The target is an Rrf2 family transcriptional regulator from Chloroflexota: MLVPMKVDYGVRALVYLAQRNSDEFISTSAIARAQHIPEPYLLRICSELQKSGLIDSRRGPQGGHRLAKSADDISVSDVVNSVEYSLAPVDCVEEPEGCRLSGACSQRDLWSDVEKMLLDHLSKVRIGELLSQQMAMASGASLRVNF

The starting design is a 94-residue minibinder: GWRRRLARRRLRRLRRRAIRELREIYDALRARGASYRALEYVSELMWVFDDDDDFEDDDDFFAFFDLDDDELERMFEQAFEIIDEIRRRHGLPQ

Folding the sequences together gives this model.
């Protein structure tokens, strides 16, 4: 199963903002460079995140983005919902007419249940938890390169 | 004023051009049997500029970004650089 690009990029952006001071606005260009996200893509994603109340945005040359609420209050499912992405494992859950097997109702129900399980799990994964895991890995790695 | 109207007309042309070029790239890649990942990359870029059900018109789309006209133009310039890179990477005509 592949994580959709817009969800991956949204999570990267939020974890990066969570690492920064909550009072600072960080430019779209700075986030894009740090997280290796194409800037037009990140502009669209940030607009969706702002509309959903996950970030604050400010216009102009000193503008940018910051978290609108604690990283511990933002789930990965909040990101999925902000970019309006489907997590269906197969196309026939979303587009039953386009699937050769969509007439087989039992298989459609199976994959719909899988989608619900994924969303439920992602609702329990917080941006703050992902940041903490990232910081723990970075701390261990940096201590070995003494010279 | 009239300067704003001219800038908005240009932005509408840029959006239509971006959508058209991305659809052409997508169709060309699909006809060549390109990977799912390559097709997804282009379709995700189409999402940036075209989400048929979310916006009533171009002005509604531009307002969504909360960017001034100069910032919107820079966004499109970056998008066309990416479009050019995709064409070059896949050997597609300009």

The site centres on a helical stretch of the target, where Pro40, Tyr41, Leu43 and Ile45 offer nonpolar surface among charged Glu39, Arg44, Glu48 and Lys51. The target's Leu2 to Lys6 segment and its loop residue Arg59 extend the site. Every structure and binding effect described here is predicted by computer, with none measured at the bench.

Each mutant is made from and compared with the current lead, initially the starting design. Its substitutions carry forward only if it takes the lead.

## W47E and D51Q

The binder's Trp47 lies against target Lys6, Tyr41, Arg44, Ile45 and Glu48, while its Asp51 forms a salt bridge with that arginine. What do W47E and D51Q do together?

They are predicted to weaken binding. Glu47 keeps only a backbone hydrogen bond to target Arg44, and Gln51 touches the arginine without pairing charges. Losing the broad indole ring is the likely cost, though the two effects are not separated.

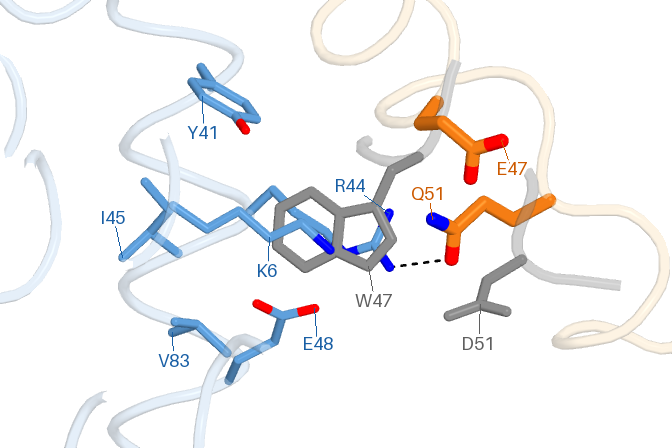
W47E and D51Q, with old side chains gray, new ones orange, and target residues including Lys6, Arg44 and Glu48 blue. Only one of the repeated predictions is pictured each time, with dashes for its possible hydrogen bonds; a bond that most other predictions lack is treated as absent in the text.

## D54E and F64Y

Binder Asp54 sits near the like charges of target Glu48 and Glu84, and binder Phe64 touches target Arg44, Ser47, Glu48 and Lys51. How does D54E with F64Y fare?

The modelled interface improves, and this mutant becomes the current lead. Glu54 takes over from binder Asp51 in pairing with target Arg44, and Tyr64 hydrogen-bonds to target Glu48. The longer acid, the added hydroxyl or both may be responsible.

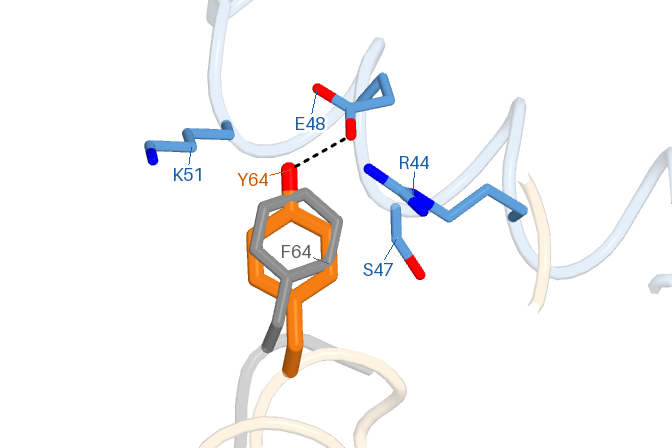
F64Y beside target Arg44, Ser47, Glu48 and Lys51.

## V48D

Val48, in the binder's second helix, nestles against target Pro40, Tyr41 and Arg44. What follows from V48D?

It is predicted to weaken binding greatly, and no reliable bound arrangement emerges. There are no new contacts to interpret, but stripping water from a carboxylate in a largely nonpolar spot is probably costly.

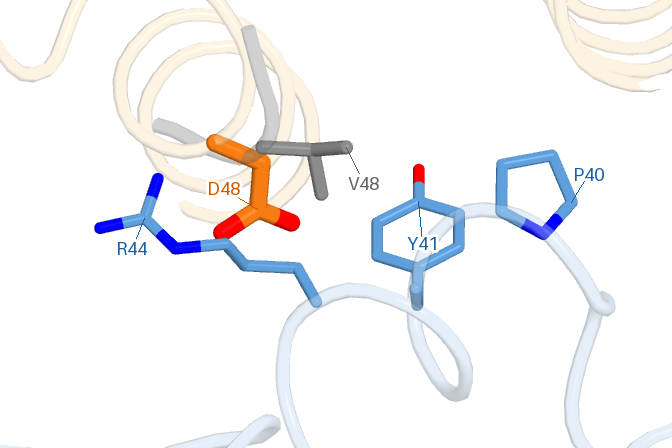
V48D laid onto the earlier design's pose, with target Pro40, Tyr41 and Arg44.

## Y36M and E44K

In the same helix, Tyr36 touches target Leu2, and Glu44 meets target Met5, Lys6 and Tyr41. What happens with Y36M and E44K?

The modelled interface deteriorates sharply. Met36 finds no steady partner, Lys44 retains only target Tyr41, and hydrogen bonds to the target's backbone at Val3 and Met5 disappear. Repulsion between the new lysine and target Lys6 plausibly contributes.

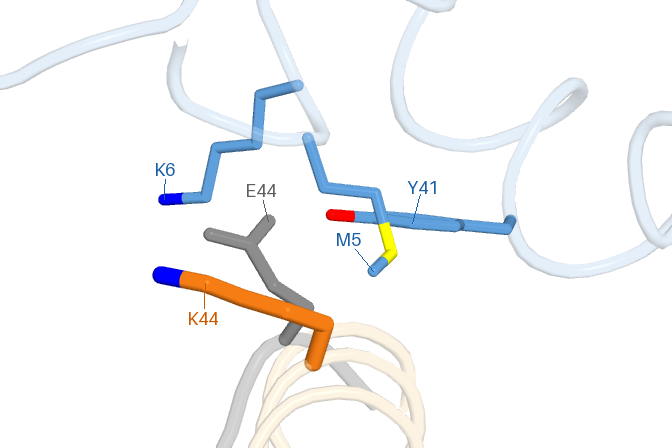
E44K with target Met5, Lys6 and Tyr41.

## E44D and E54Q

Binder Glu44 rests on target Met5, Lys6 and Tyr41, and binder Glu54 pairs with target Arg44. What if E44D shortens one acid and E54Q neutralises the other?

The pair is predicted to be tolerated, with no gain. Asp44 forms a salt bridge with target Lys6 and a hydrogen bond with target Tyr41 but leaves Met5, while Gln54 only grazes the target. Gains and losses may cancel.

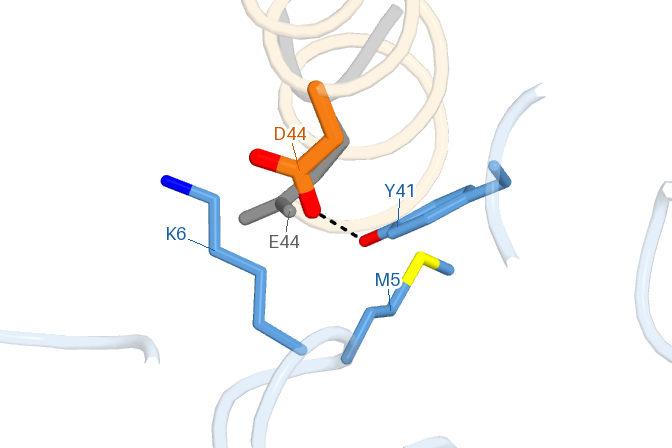
E44D facing target Met5, Lys6 and Tyr41.

## Y36E and W47D

Binder Tyr36 contacts target Leu2, and binder Trp47 spans target Lys6, Arg44, Ile45 and Glu48. What comes of turning both into acids, through Y36E and W47D?

This mutant is predicted to be severely damaging. Glu36 has no lasting contact, and Asp47 keeps just the backbone hydrogen bond to target Arg44. A small acid presumably cannot cover the surface that tryptophan does, although Y36E may share the blame.

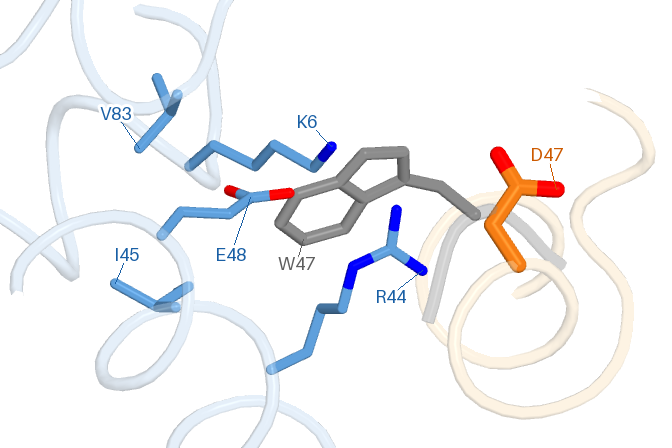
W47D among target Lys6, Arg44, Ile45 and Glu48.

## L45M and M75F

The binder's Leu45 touches target Tyr41, and its fourth-helix Met75 covers target Pro40 and Leu43. Do L45M and M75F shift the balance?

Predicted binding stays about the same. Both new side chains keep their predecessors' partners, suggesting that nonpolar character matters more here than exact shape.

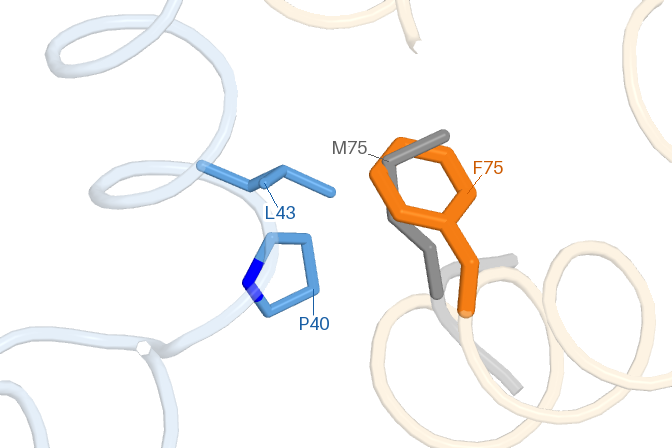
M75F next to target Pro40 and Leu43.

## R9A

Arg9, in the binder's first helix, has no consistent contact with the target. What is the effect of R9A?

The substitution is predicted to be neutral. Ala9 makes no steady contact either, probably because the position lies away from the interface.

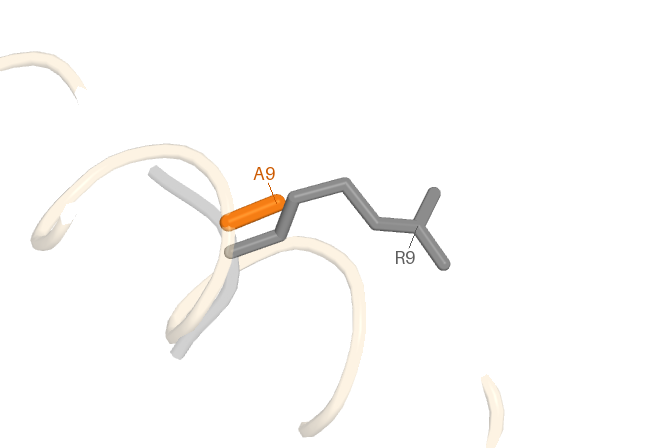
R9A, with no target residue near enough to draw.

## E44V

Binder Glu44 lies among target Met5, Lys6 and Tyr41. How does E44V, which removes its charge, turn out?

It is predicted to strengthen binding, and Val44 joins the current lead. Valine touches the same target residues. A compact nonpolar group probably suits the methionine, the aromatic ring and the lysine's hydrocarbon stem, without the cost of partly burying a charge.

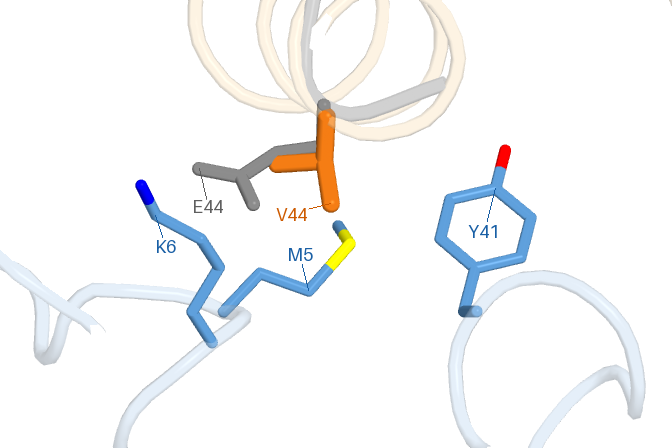
E44V among target Met5, Lys6 and Tyr41.

## Y41F

The binder's own Tyr41 contacts target Met5, Pro38 and Tyr41, with a backbone hydrogen bond to the last. What happens when Y41F removes its hydroxyl?

The modelled interface is essentially unchanged. Phe41 preserves all these contacts, so the ring appears to be the useful part of the side chain.

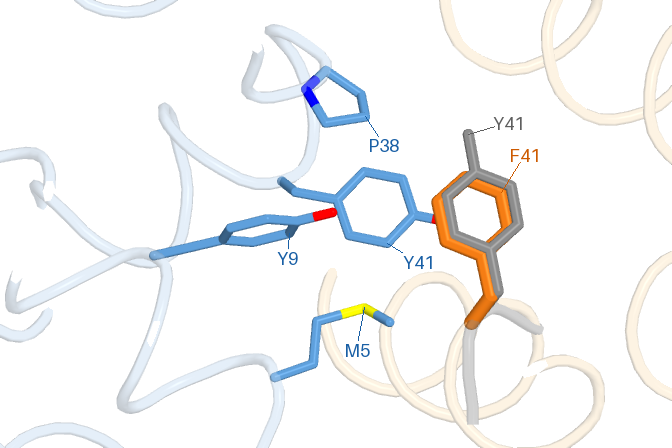
Y41F with target Met5, Tyr9, Pro38 and Tyr41.

## F55M

Phe55, in a binder loop, only brushes target Arg44. Does the more flexible side chain of F55M make a difference?

Little changes in predicted binding. Met55 settles against the arginine and binder Asp51 regains its salt bridge, but binder Val48 loses its backbone hydrogen bond to that residue. These shifts may offset one another.

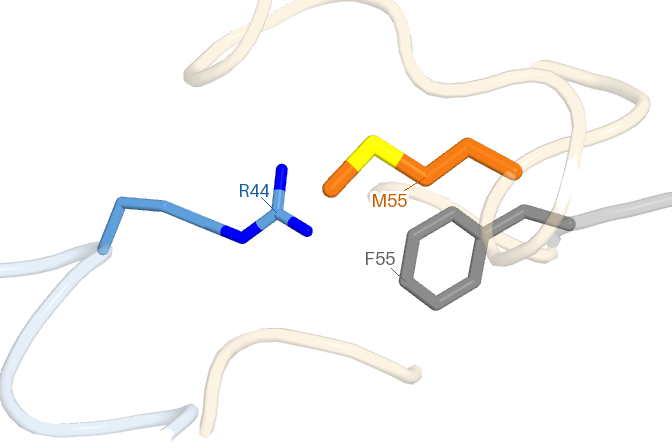
F55M near target Arg44.

## D66S

The binder's loop residue Asp66 lies against target Arg59, making a salt bridge and a backbone hydrogen bond. What does D66S bring?

Serine is predicted to be tolerated, without benefit. It loses the charge pair but keeps the contact and the backbone bond, which suggests that this salt bridge is dispensable.

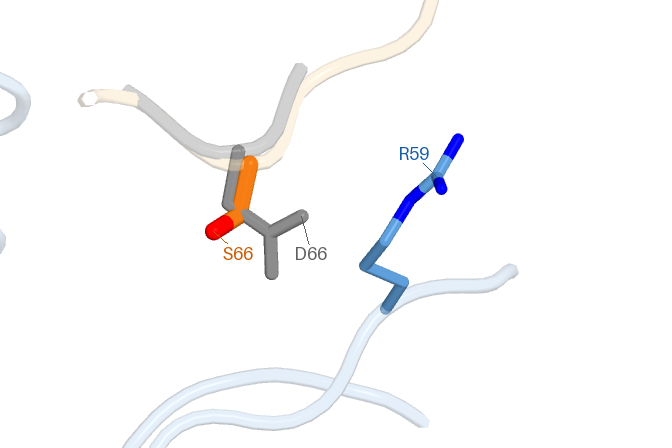
D66S beside target Arg59.

## R37E

Binder Arg37 touches target Leu2 and hydrogen-bonds to the backbone of target Val3. How does the charge reversal R37E play out?

Binding is predicted to hold steady. Glu37 loses the hydrogen bond and scarcely reaches Leu2, so this edge of the site may contribute little.

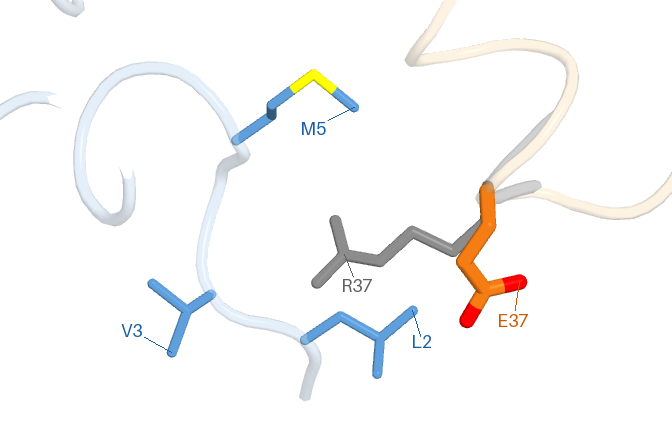
R37E with target Leu2, Val3 and Met5.

## F65L and M75F

Phe65, in the binder's third helix, meets target Leu43 and Arg44, while binder Met75 meets target Pro40 and Leu43. What results from F65L with M75F?

The modelled interface neither improves nor deteriorates appreciably. Leu65 keeps only the arginine, while Phe75 still covers target Pro40 and Leu43, perhaps enough to keep that patch sheltered.

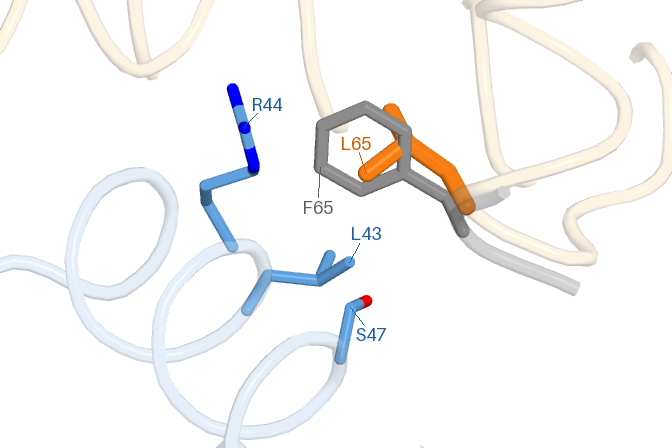
F65L facing target Leu43, Arg44 and Ser47.

## D50N and Y64E

Binder Asp50 skims target Arg44. Binder Tyr64 lies across target Arg44, Ser47, Glu48 and Lys51, hydrogen-bonding to the glutamate. Where do D50N and Y64E leave the design?

Predicted binding is about level with the current lead. Asn50 remains marginal, while Glu64 hydrogen-bonds to target Ser47 and pairs with target Lys51. These polar contacts may compensate for the lost ring and the like charge of nearby target Glu48.

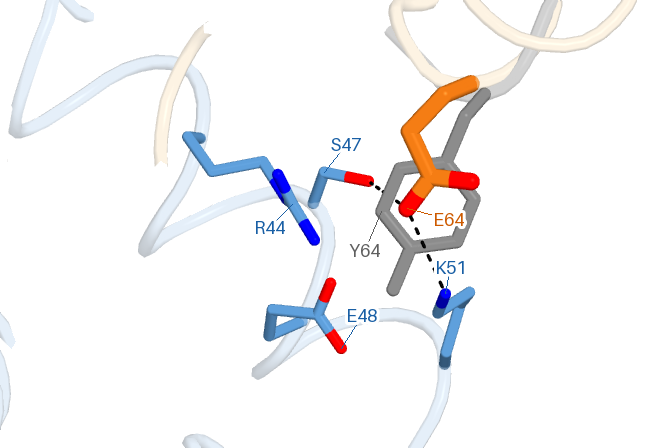
Y64E among target Arg44, Ser47, Glu48 and Lys51.

## E71Y

Glu71, in the binder's fourth helix, hardly reaches target Arg59. What does E71Y do?

It is predicted to make no real difference. Tyr71 hydrogen-bonds to target Glu39 and touches target Leu43, but contacts elsewhere with target Pro38 and Glu48 loosen, possibly cancelling the gain.

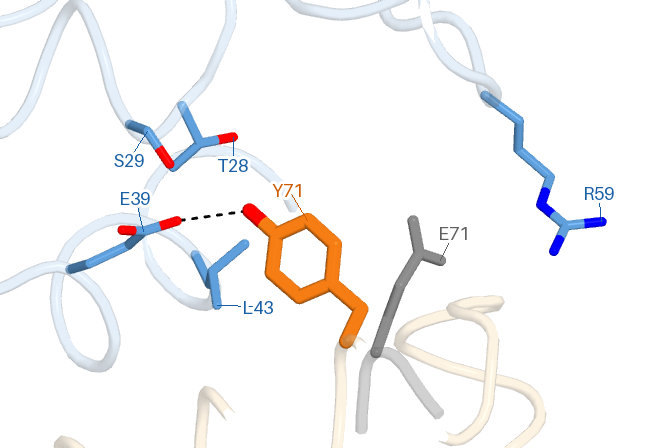
E71Y near target Glu39, Leu43 and Arg59.

## Y36K and M75I

Binder Tyr36 leans on target Leu2, and binder Met75 on target Pro40 and Leu43. How do Y36K and M75I fare together?

They are predicted to be tolerated, with no advantage. Lys36 has no stable contact, while Ile75 keeps both partners and adds target Glu39. The Leu2 contact thus seems expendable, hinting that the earlier Tyr36 mutants suffer mainly from their accompanying substitutions.

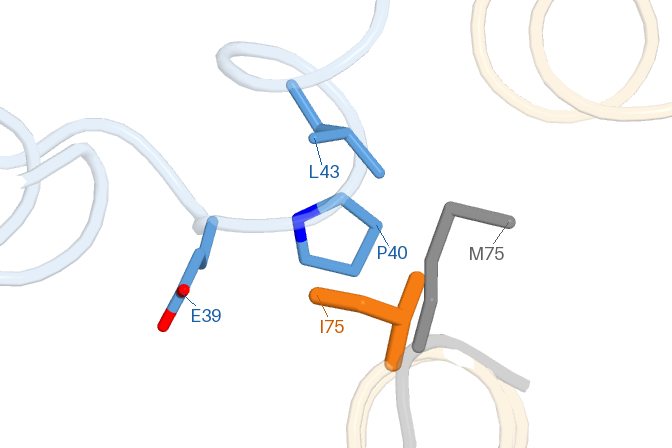
M75I with target Glu39, Pro40 and Leu43.

## V48E

In the current lead, Val48 sits against target Pro40 and Arg44, with a backbone hydrogen bond to the latter. What happens with the longer, acidic side chain of V48E?

The substitution is predicted to be highly damaging. The new glutamate touches target Pro40, Leu43 and Arg44 and hydrogen-bonds to the backbone of the last two, so its contacts alone do not explain the result. As with aspartate, burying a charge is the likely penalty.

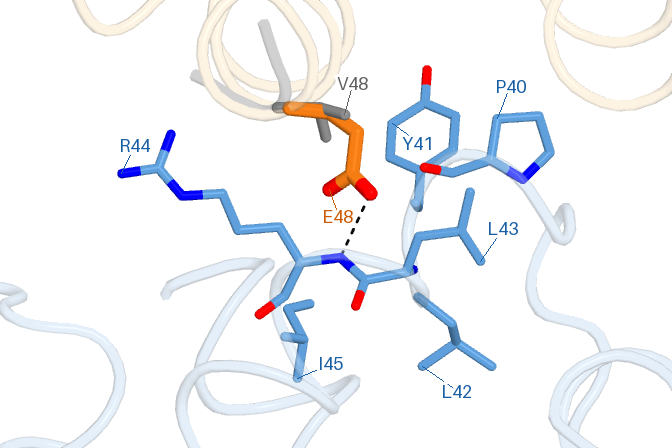
V48E among target Pro40, Tyr41, Leu43 and Arg44.

## What the target asks of a binder

The best design overall carries D54E, F64Y and E44V, and is predicted to bind more strongly than the start: GWRRRLARRRLRRLRRRAIRELREIYDALRARGASYRALEYVSVLMWVFDDDDEFEDDDDFFAYFDLDDDELERMFEQAFEIIDEIRRRHGLPQ

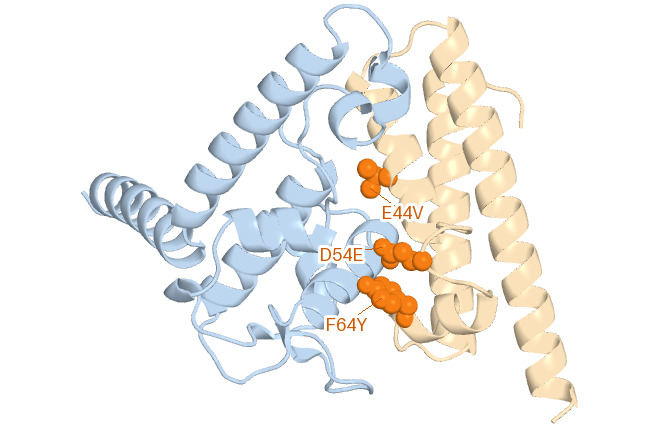
The final complex, with the target pale blue, the binder pale orange and side chains that differ from the start as orange spheres.

The predictions favor a nonpolar face on the binder's second helix: compact Val44 against target Met5, Lys6 and Tyr41, broad Trp47 across target Lys6, Arg44, Ile45 and Glu48, and Val48 against target Pro40 and Arg44. Around this core, binder position 41 accepts either tyrosine or phenylalanine, and positions 45, 65 and 75 accept the other hydrophobic side chains tried.

Toward the target's charged Arg44, Glu48 and Lys51, binder Glu54 and Tyr64 are favored as a pair, though neither appears irreplaceable. Polar contacts from binder positions 37, 66 and 71 change predicted binding little. Above all, the predictions argue against an acid at binder position 48 and, on the evidence of paired substitutions, against an acid at 47 or a lysine at 44. Even beside the target's positive Lys6 and Arg44, they favor nonpolar side chains at the centre of the interface.